# A minibinder against a ParE-like toxin, one step at a time

The starting design is a 66-residue minibinder with an extended N-terminal loop followed by two helices. Its target is a ParE-like toxin domain-containing protein from a bacterial type II toxin-antitoxin system.

Target sequence: MKIYQSSLFEKKVKKMTKAEKEALDREVKNIAENPNIGEEKKGDLKGVFVHKFKLKTNLYLLAYRRADKDLELVMIGSHENYYRDLKSYLKSK

Starting design: QLYEPPGSGPFGRSEREWYRAMAMLMAEDLIKELREDPNAPDYPEKREFLEMALRYLQRLREEDNQ

The predicted pose of the binder on its target:
Amino acid sequence: MKIYQSSLFEKKVKKMTKAEKEALDREVKNIAENPNIGEEKKGDLKGVFVHKFKLKTNLYLLAYRRADKDLELVMIGSHENYYRDLKSYLKSK
Amino acid sequence: QLYEPPGSGPFGRSEREWYRAMAMLMAEDLIKELREDPNAPDYPEKREFLEMALRYLQRLREEDNQ
Repeated sequence: MKIYQSSLFEKKVKKMTKAEKEALDREVKNIAENPNIGEEKKGDLKGVFVHKFKLKTNLYLLAYRRADKDLELVMIGSHENYYRDLKSYLKSK
Repeated sequence: QLYEPPGSGPFGRSEREWYRAMAMLMAEDLIKELREDPNAPDYPEKREFLEMALRYLQRLREEDNQ
């Protein structure tokens, strides 16, 4: 199994603290051992999975895809980060 | 190194797909929150955002079908 990542995912990981990276790596290993742990999305994003985990008081959402035995780490962020980023994006269109 | 470099595998993704995924994730969570607590003080703001996200997703679906 190989684990790929998107460019945006890589950028977010580079800004993480050591504690956040350690938690992320643990959750990625959990996904690698059981790729069905995340919730599969429906409709146009069928095939995209979301795994939620807590670190201290923050809830993080890890979006990933599967292809055969491989994974792609699509996006990572706190619930508040997703909300803020999406709201800003939709208003700037 | 646990992760392969970006762009090195069989996956492709544009910025559009990123925001689509984000919009779907947030819409699903908001639908659940609004159902579970219809009297929350921030309900009107959450409903407005949900409607915005759903409108965006509908537009993307229509563009994909063109």

The binder's loop runs along the target's first strand: binder E4 pairs its backbone with target I3, while binder Y3 and F11 rest their rings on the sheet. Helix 1 crosses a largely hydrophobic surface that includes target L8, L45, V74 and M75. Helix 2 places binder F49, M52 and Y56 against the target's C-terminal helical region.

All structures here are modelled, and each verdict on binding is a prediction drawn from them rather than a measurement. Every step mutates the incumbent, the best design so far, and is compared with it.

## 1. M26A

M26A, in helix 1, comes out ahead in the prediction and is carried forward. The methionine lies against target Y82, Y83 and L86, whereas alanine only grazes the last two. Lost contact does not itself explain a gain, but the long side chain may crowd a place where the helices approach closely.

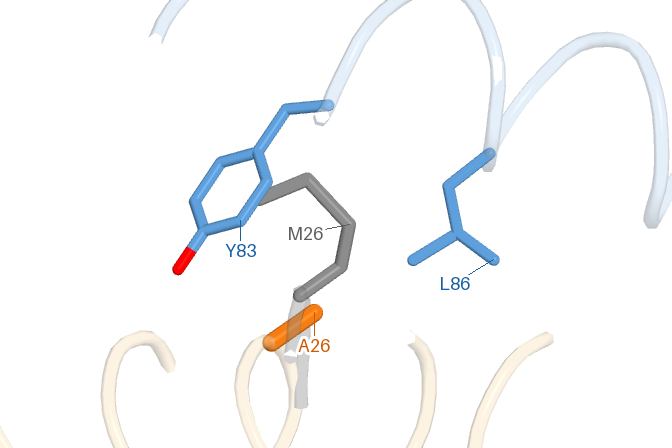
M26A beside target Y83 and L86, with the old binder laid onto the new pose, the old side chain gray, the new one orange and target residues blue. Throughout, dashed lines are the polar contacts of just the one model drawn; the text counts only contacts that most of the models share.

## 2. W18M, A23D and F49M

Together, W18M, A23D and F49M are predicted to weaken binding greatly, and the incumbent stays. Beforehand, binder W18 contacts target L8, L45, V74 and M75, while binder A23 and F49 both border target L86. The mutant cannot be placed reliably, so its contacts are unknown. Putting aspartate beside a leucine could be costly, as could losing either aromatic side chain.

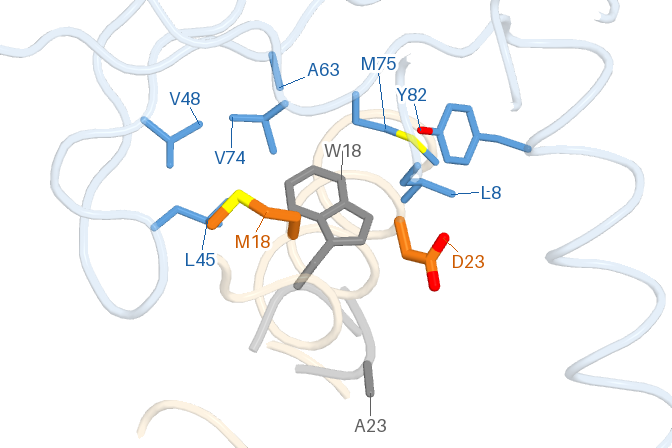
W18M and A23D with target residues including L8, L45, V74 and M75.

## 3. E15D

E15D leaves the prediction about level and is not kept. The shorter acid in helix 1 still reaches target L8 but loses target Y89, suggesting that this particular contact contributes little.

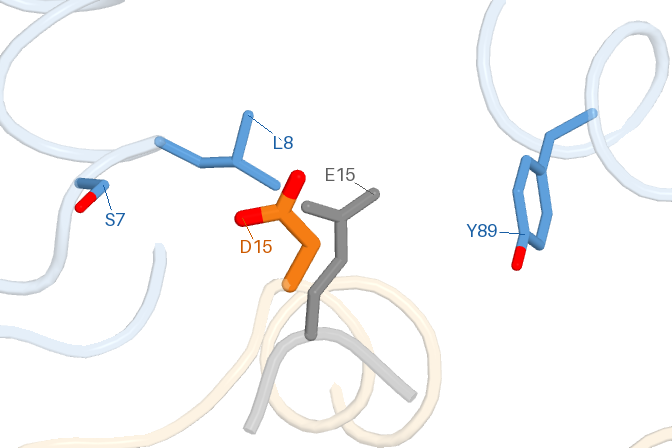
E15D near target S7, L8 and Y89.

## 4. W18Y

W18Y is predicted to strengthen binding greatly and joins M26A in the incumbent. Tyrosine keeps target L8 and M75, trades target L45 and V74 for F9 and K12, and hydrogen-bonds to the backbone of target I76. The smaller ring may fit this surface more comfortably while giving its hydroxyl a partner.

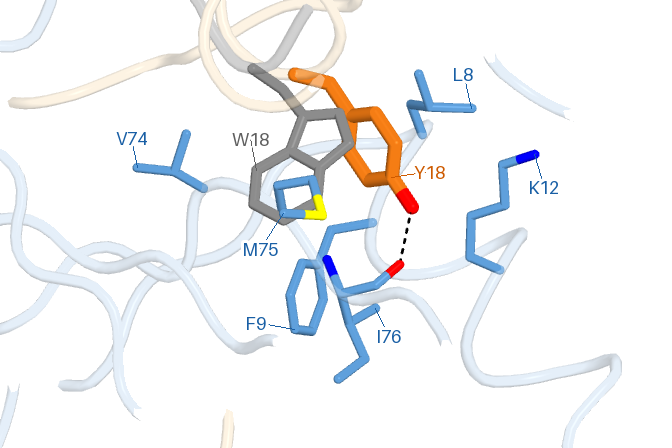
W18Y among target L8, F9, K12, M75 and I76, with the old binder laid onto the new pose.

## 5. L25R, L30F and A53L

The combination of L25R, L30F and A53L falls far behind in the prediction and is dropped. Binder L25 rests on target K41 and V50; arginine gives up that packing and brings a positive charge near the lysine. Binder F30 retains the contact with target Y83, and binder L53 reaches target L86 and L90. Repulsion at position 25 is a plausible cause, though it is not tested alone.

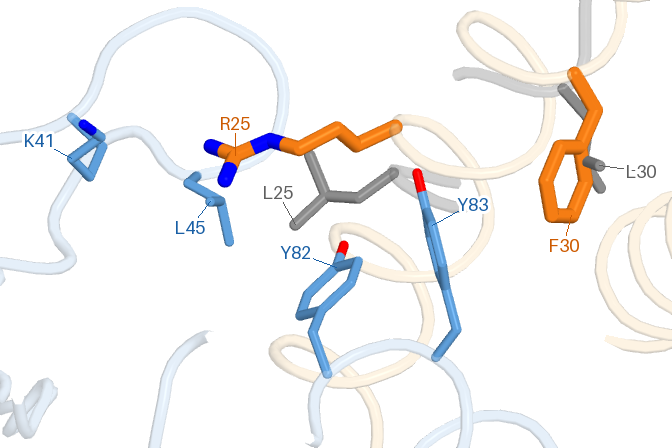
L25R and L30F with target K41, L45, Y82 and Y83, the old binder overlaid on the new pose.

## 6. R13M

With R13M, predicted binding hardly moves, so arginine stays. This loop mutation replaces a like-charge encounter with target R65 by packing against target R65 and V74. That looks favorable locally, but binder Y18 loses its hydrogen bond to target I76, which may offset any benefit.

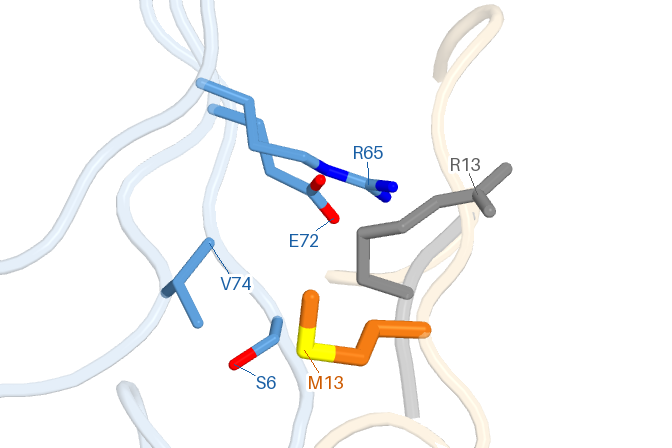
R13M beside target S6, R65, E72 and V74.

## 7. E4I, F11H and Y19M

E4I, F11H and Y19M come out far behind in the prediction, and none is retained. Binder I4 preserves the backbone pairing with target I3. Binder H11 gains a hydrogen bond to the backbone of target Q5 but leaves target A67, D70 and L71, which phenylalanine covers. Binder M19 still meets target Y89, without tyrosine's contact with target L8 or hydrogen bond to target D85. The cost may be shared among these changes.

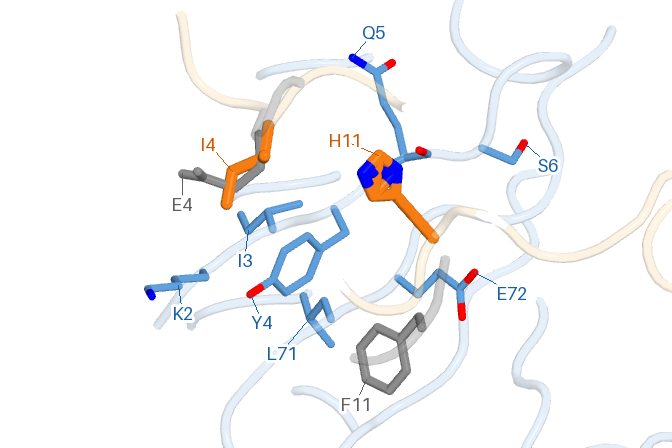
E4I and F11H along target I3, Y4, Q5, L71 and E72.

## 8. A53I

A53I roughly ties with the incumbent in the prediction and is set aside. In helix 2, alanine just brushes target L90, while isoleucine settles against target L86. There appears to be room for a larger side chain, but filling it brings no clear advantage here.

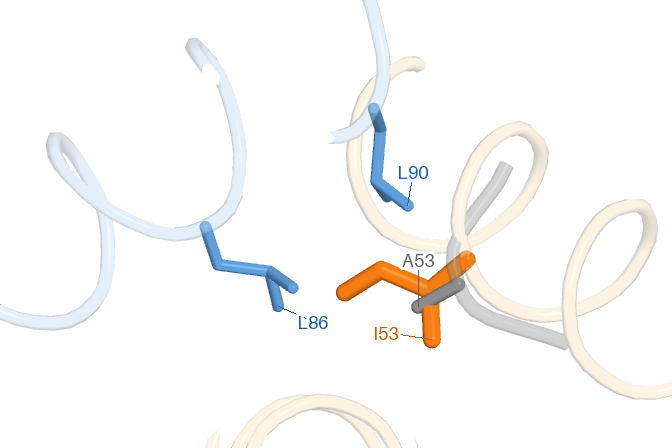
A53I facing target L86 and L90.

## 9. Y18Q

Y18Q is predicted to weaken binding, so tyrosine remains. Glutamine touches target S6 and L8 and hydrogen-bonds to the latter's backbone, but gives up target F9, K12, M75 and I76. In this background, the new polar contact apparently cannot replace what tyrosine supplies.

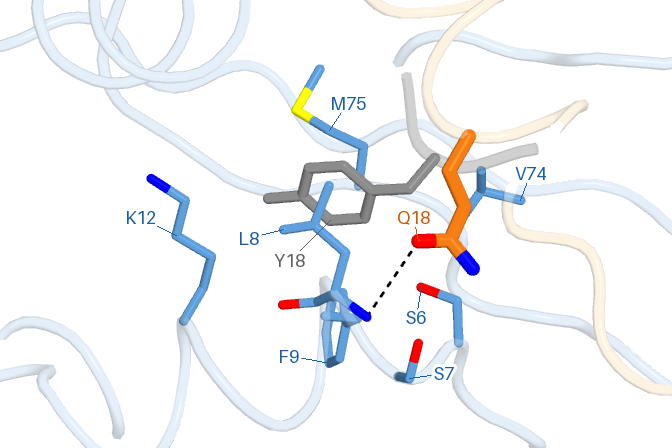
Y18Q with target S6, L8, F9, K12 and M75.

## 10. Y56V

A large loss of binding is predicted for Y56V, which is discarded. The helix 2 tyrosine lies on target Y89 and L90; valine touches both and adds target L86, so the local contacts do not explain the drop. Farther away, binder A26 and L30 lose target Y83, and binder D29 loses its hydrogen bond to target Y82. The ring may help hold both helices in position.

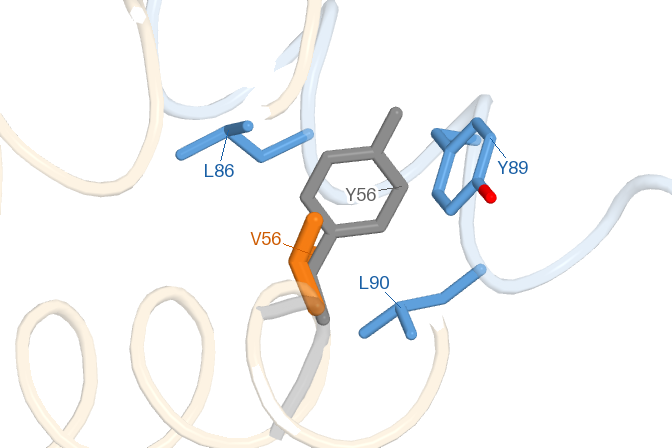
Y56V against target L86, Y89 and L90, with the old binder superimposed on the new pose.

## 11. M22K

M22K comes out behind in the prediction and is not adopted. The helix 1 methionine nestles among target M75, D85 and L86. Lysine forms a salt bridge with target D85 and contacts target M75 and Y82, but no longer L86. The salt bridge probably fails to repay the cost of taking a charge partly out of water.

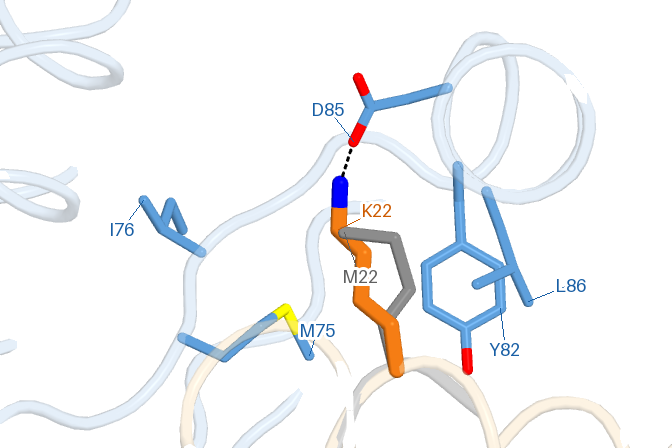
M22K among target M75, Y82, D85 and L86.

## 12. Y18E, A21I and A53I

Y18E, A21I and A53I together are predicted to strengthen binding, and all three enter the incumbent. Binder E18 exchanges most of tyrosine's contacts for target S6 and S7, and hydrogen-bonds to the backbone of target S7 and L8. A carboxylate suits the exposed amides at the start of a helix, although the like charge of target E72 is nearby.

Binder I21 extends alanine's contact with target L45 to V48 and V74, and binder I53 meets target L86 and L90. Since A53I alone is neutral in step 8, the helix 1 mutations seem likelier contributors, but neither is isolated.

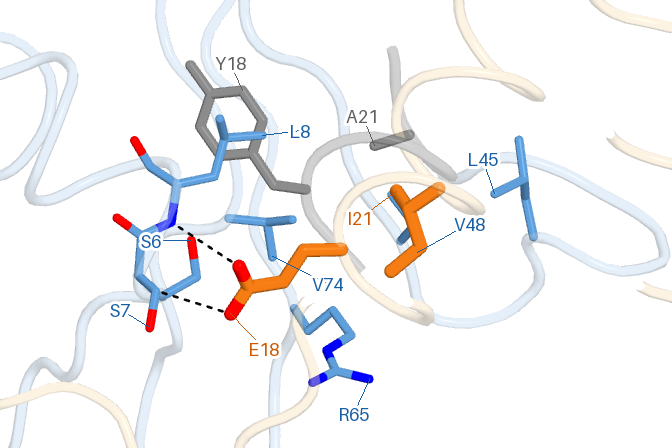
Y18E and A21I with target S6, S7, L8, L45, V48 and V74.

## 13. R13M

On the new incumbent, R13M again makes little difference to the prediction and is left out. Arginine now only skims target S7, whereas methionine lies against target R65, E72 and V74. Extra packing at this loop position seems to offer little in either background.

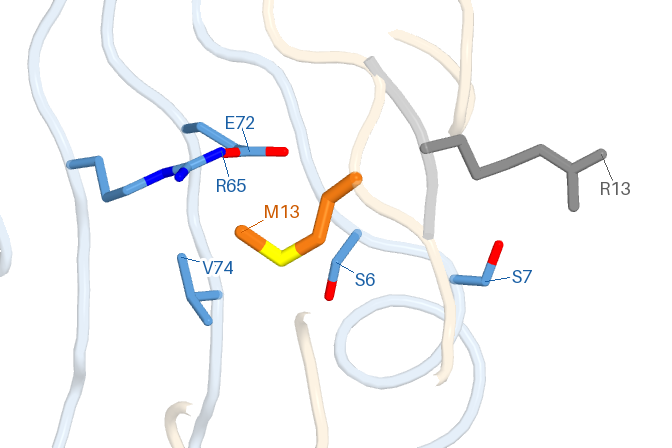
R13M near target S7, R65, E72 and V74.

## 14. M24L

Predicted binding holds steady with M24L, and the incumbent is unchanged. Both side chains reach from helix 1 to target D44 and L45, so either medium-sized hydrophobic residue appears to serve.

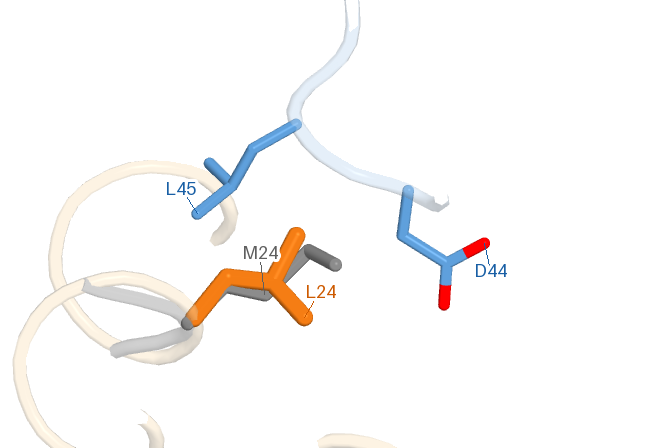
M24L next to target D44 and L45.

## 15. F49H

F49H is predicted to weaken binding and is not carried forward. Phenylalanine spans target Y83, L86 and K87; histidine keeps the outer two but loses the leucine. Binder D29 also loses its hydrogen bond to target Y82. A smaller, more polar ring seems less suited to this hydrophobic helix face.

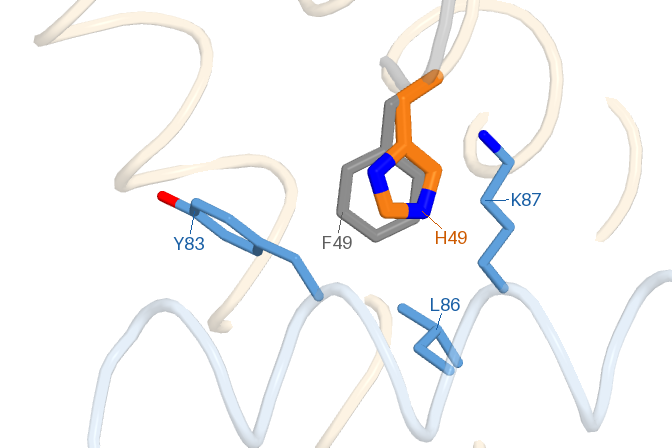
F49H against target Y83, L86 and K87.

## 16. E18V

E18V comes out about even in the prediction, so glutamate stays. Valine touches only target L8, losing the backbone hydrogen bonds but also removing the charge near target E72. These effects may cancel, and the tie cautions against crediting step 12 to glutamate's hydrogen bonds.

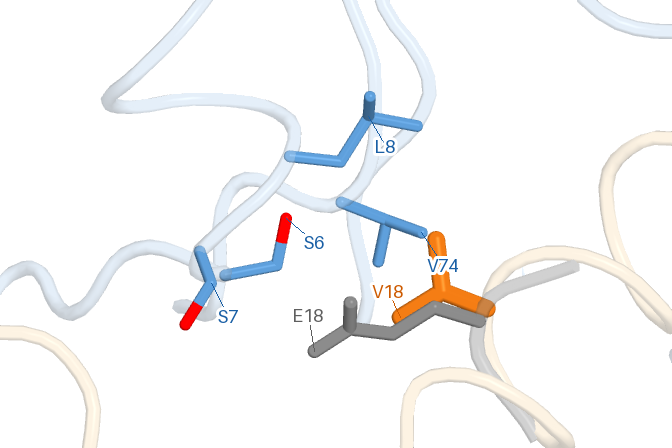
E18V beside target S6, S7, L8 and V74.

## 17. E17W, M24I and F49S

The prediction puts E17W, M24I and F49S far behind, and the incumbent stands. Binder position 17 stays at the fringe near target R65, while binder I24 keeps target L45 but loses D44. Binder S49 scarcely reaches target K87 and abandons target Y83 and L86. Losing the phenylalanine is the likeliest cause given step 15, though the other mutations may contribute.

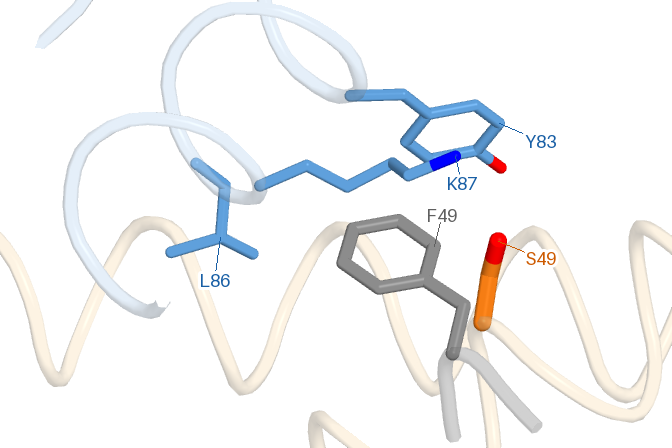
F49S with target Y83, L86 and K87.

## The best design and what the target wants

The best design is the incumbent from step 12. It carries W18E, A21I, M26A and A53I relative to the start, comes out far ahead of it in the prediction, and has a confidently modelled interface.

Final design: QLYEPPGSGPFGRSEREEYRIMAMLAAEDLIKELREDPNAPDYPEKREFLEMILRYLQRLREEDNQ

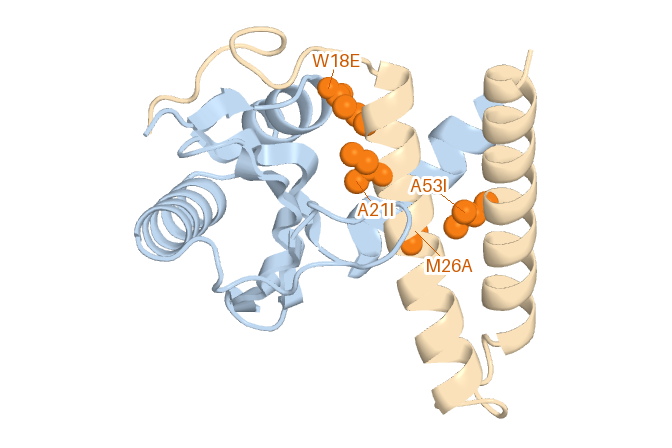
The whole final complex, with the target pale blue, the binder pale orange and the side chains that differ from the start as orange spheres.

The predictions favor aromatic rings at binder positions 49 and 56, against the target helix running from Y83 to L90. In helix 1 they favor methionine over lysine at 22 and a small alanine over methionine at 26. Hydrophobic binder residues at 21, 24 and 25 cover the patch around target L45, with leucine as acceptable as methionine at 24. The loop pairs with the target's first strand and presents binder Y3 and F11, although neither ring is tested alone.

Binder position 18 depends on its setting: tyrosine outranks tryptophan and glutamine while positions 21 and 53 are alanine, and glutamate and valine do about equally well once both are isoleucine. The single mutations at binder positions 13, 15 and 53 change little.

The predictions argue against shrinking the helix 2 rings or putting a positive charge at position 22. Less directly, the combined mutations warn against an acid at binder position 23, beside target L86, and a positive charge at binder position 25, beside target K41.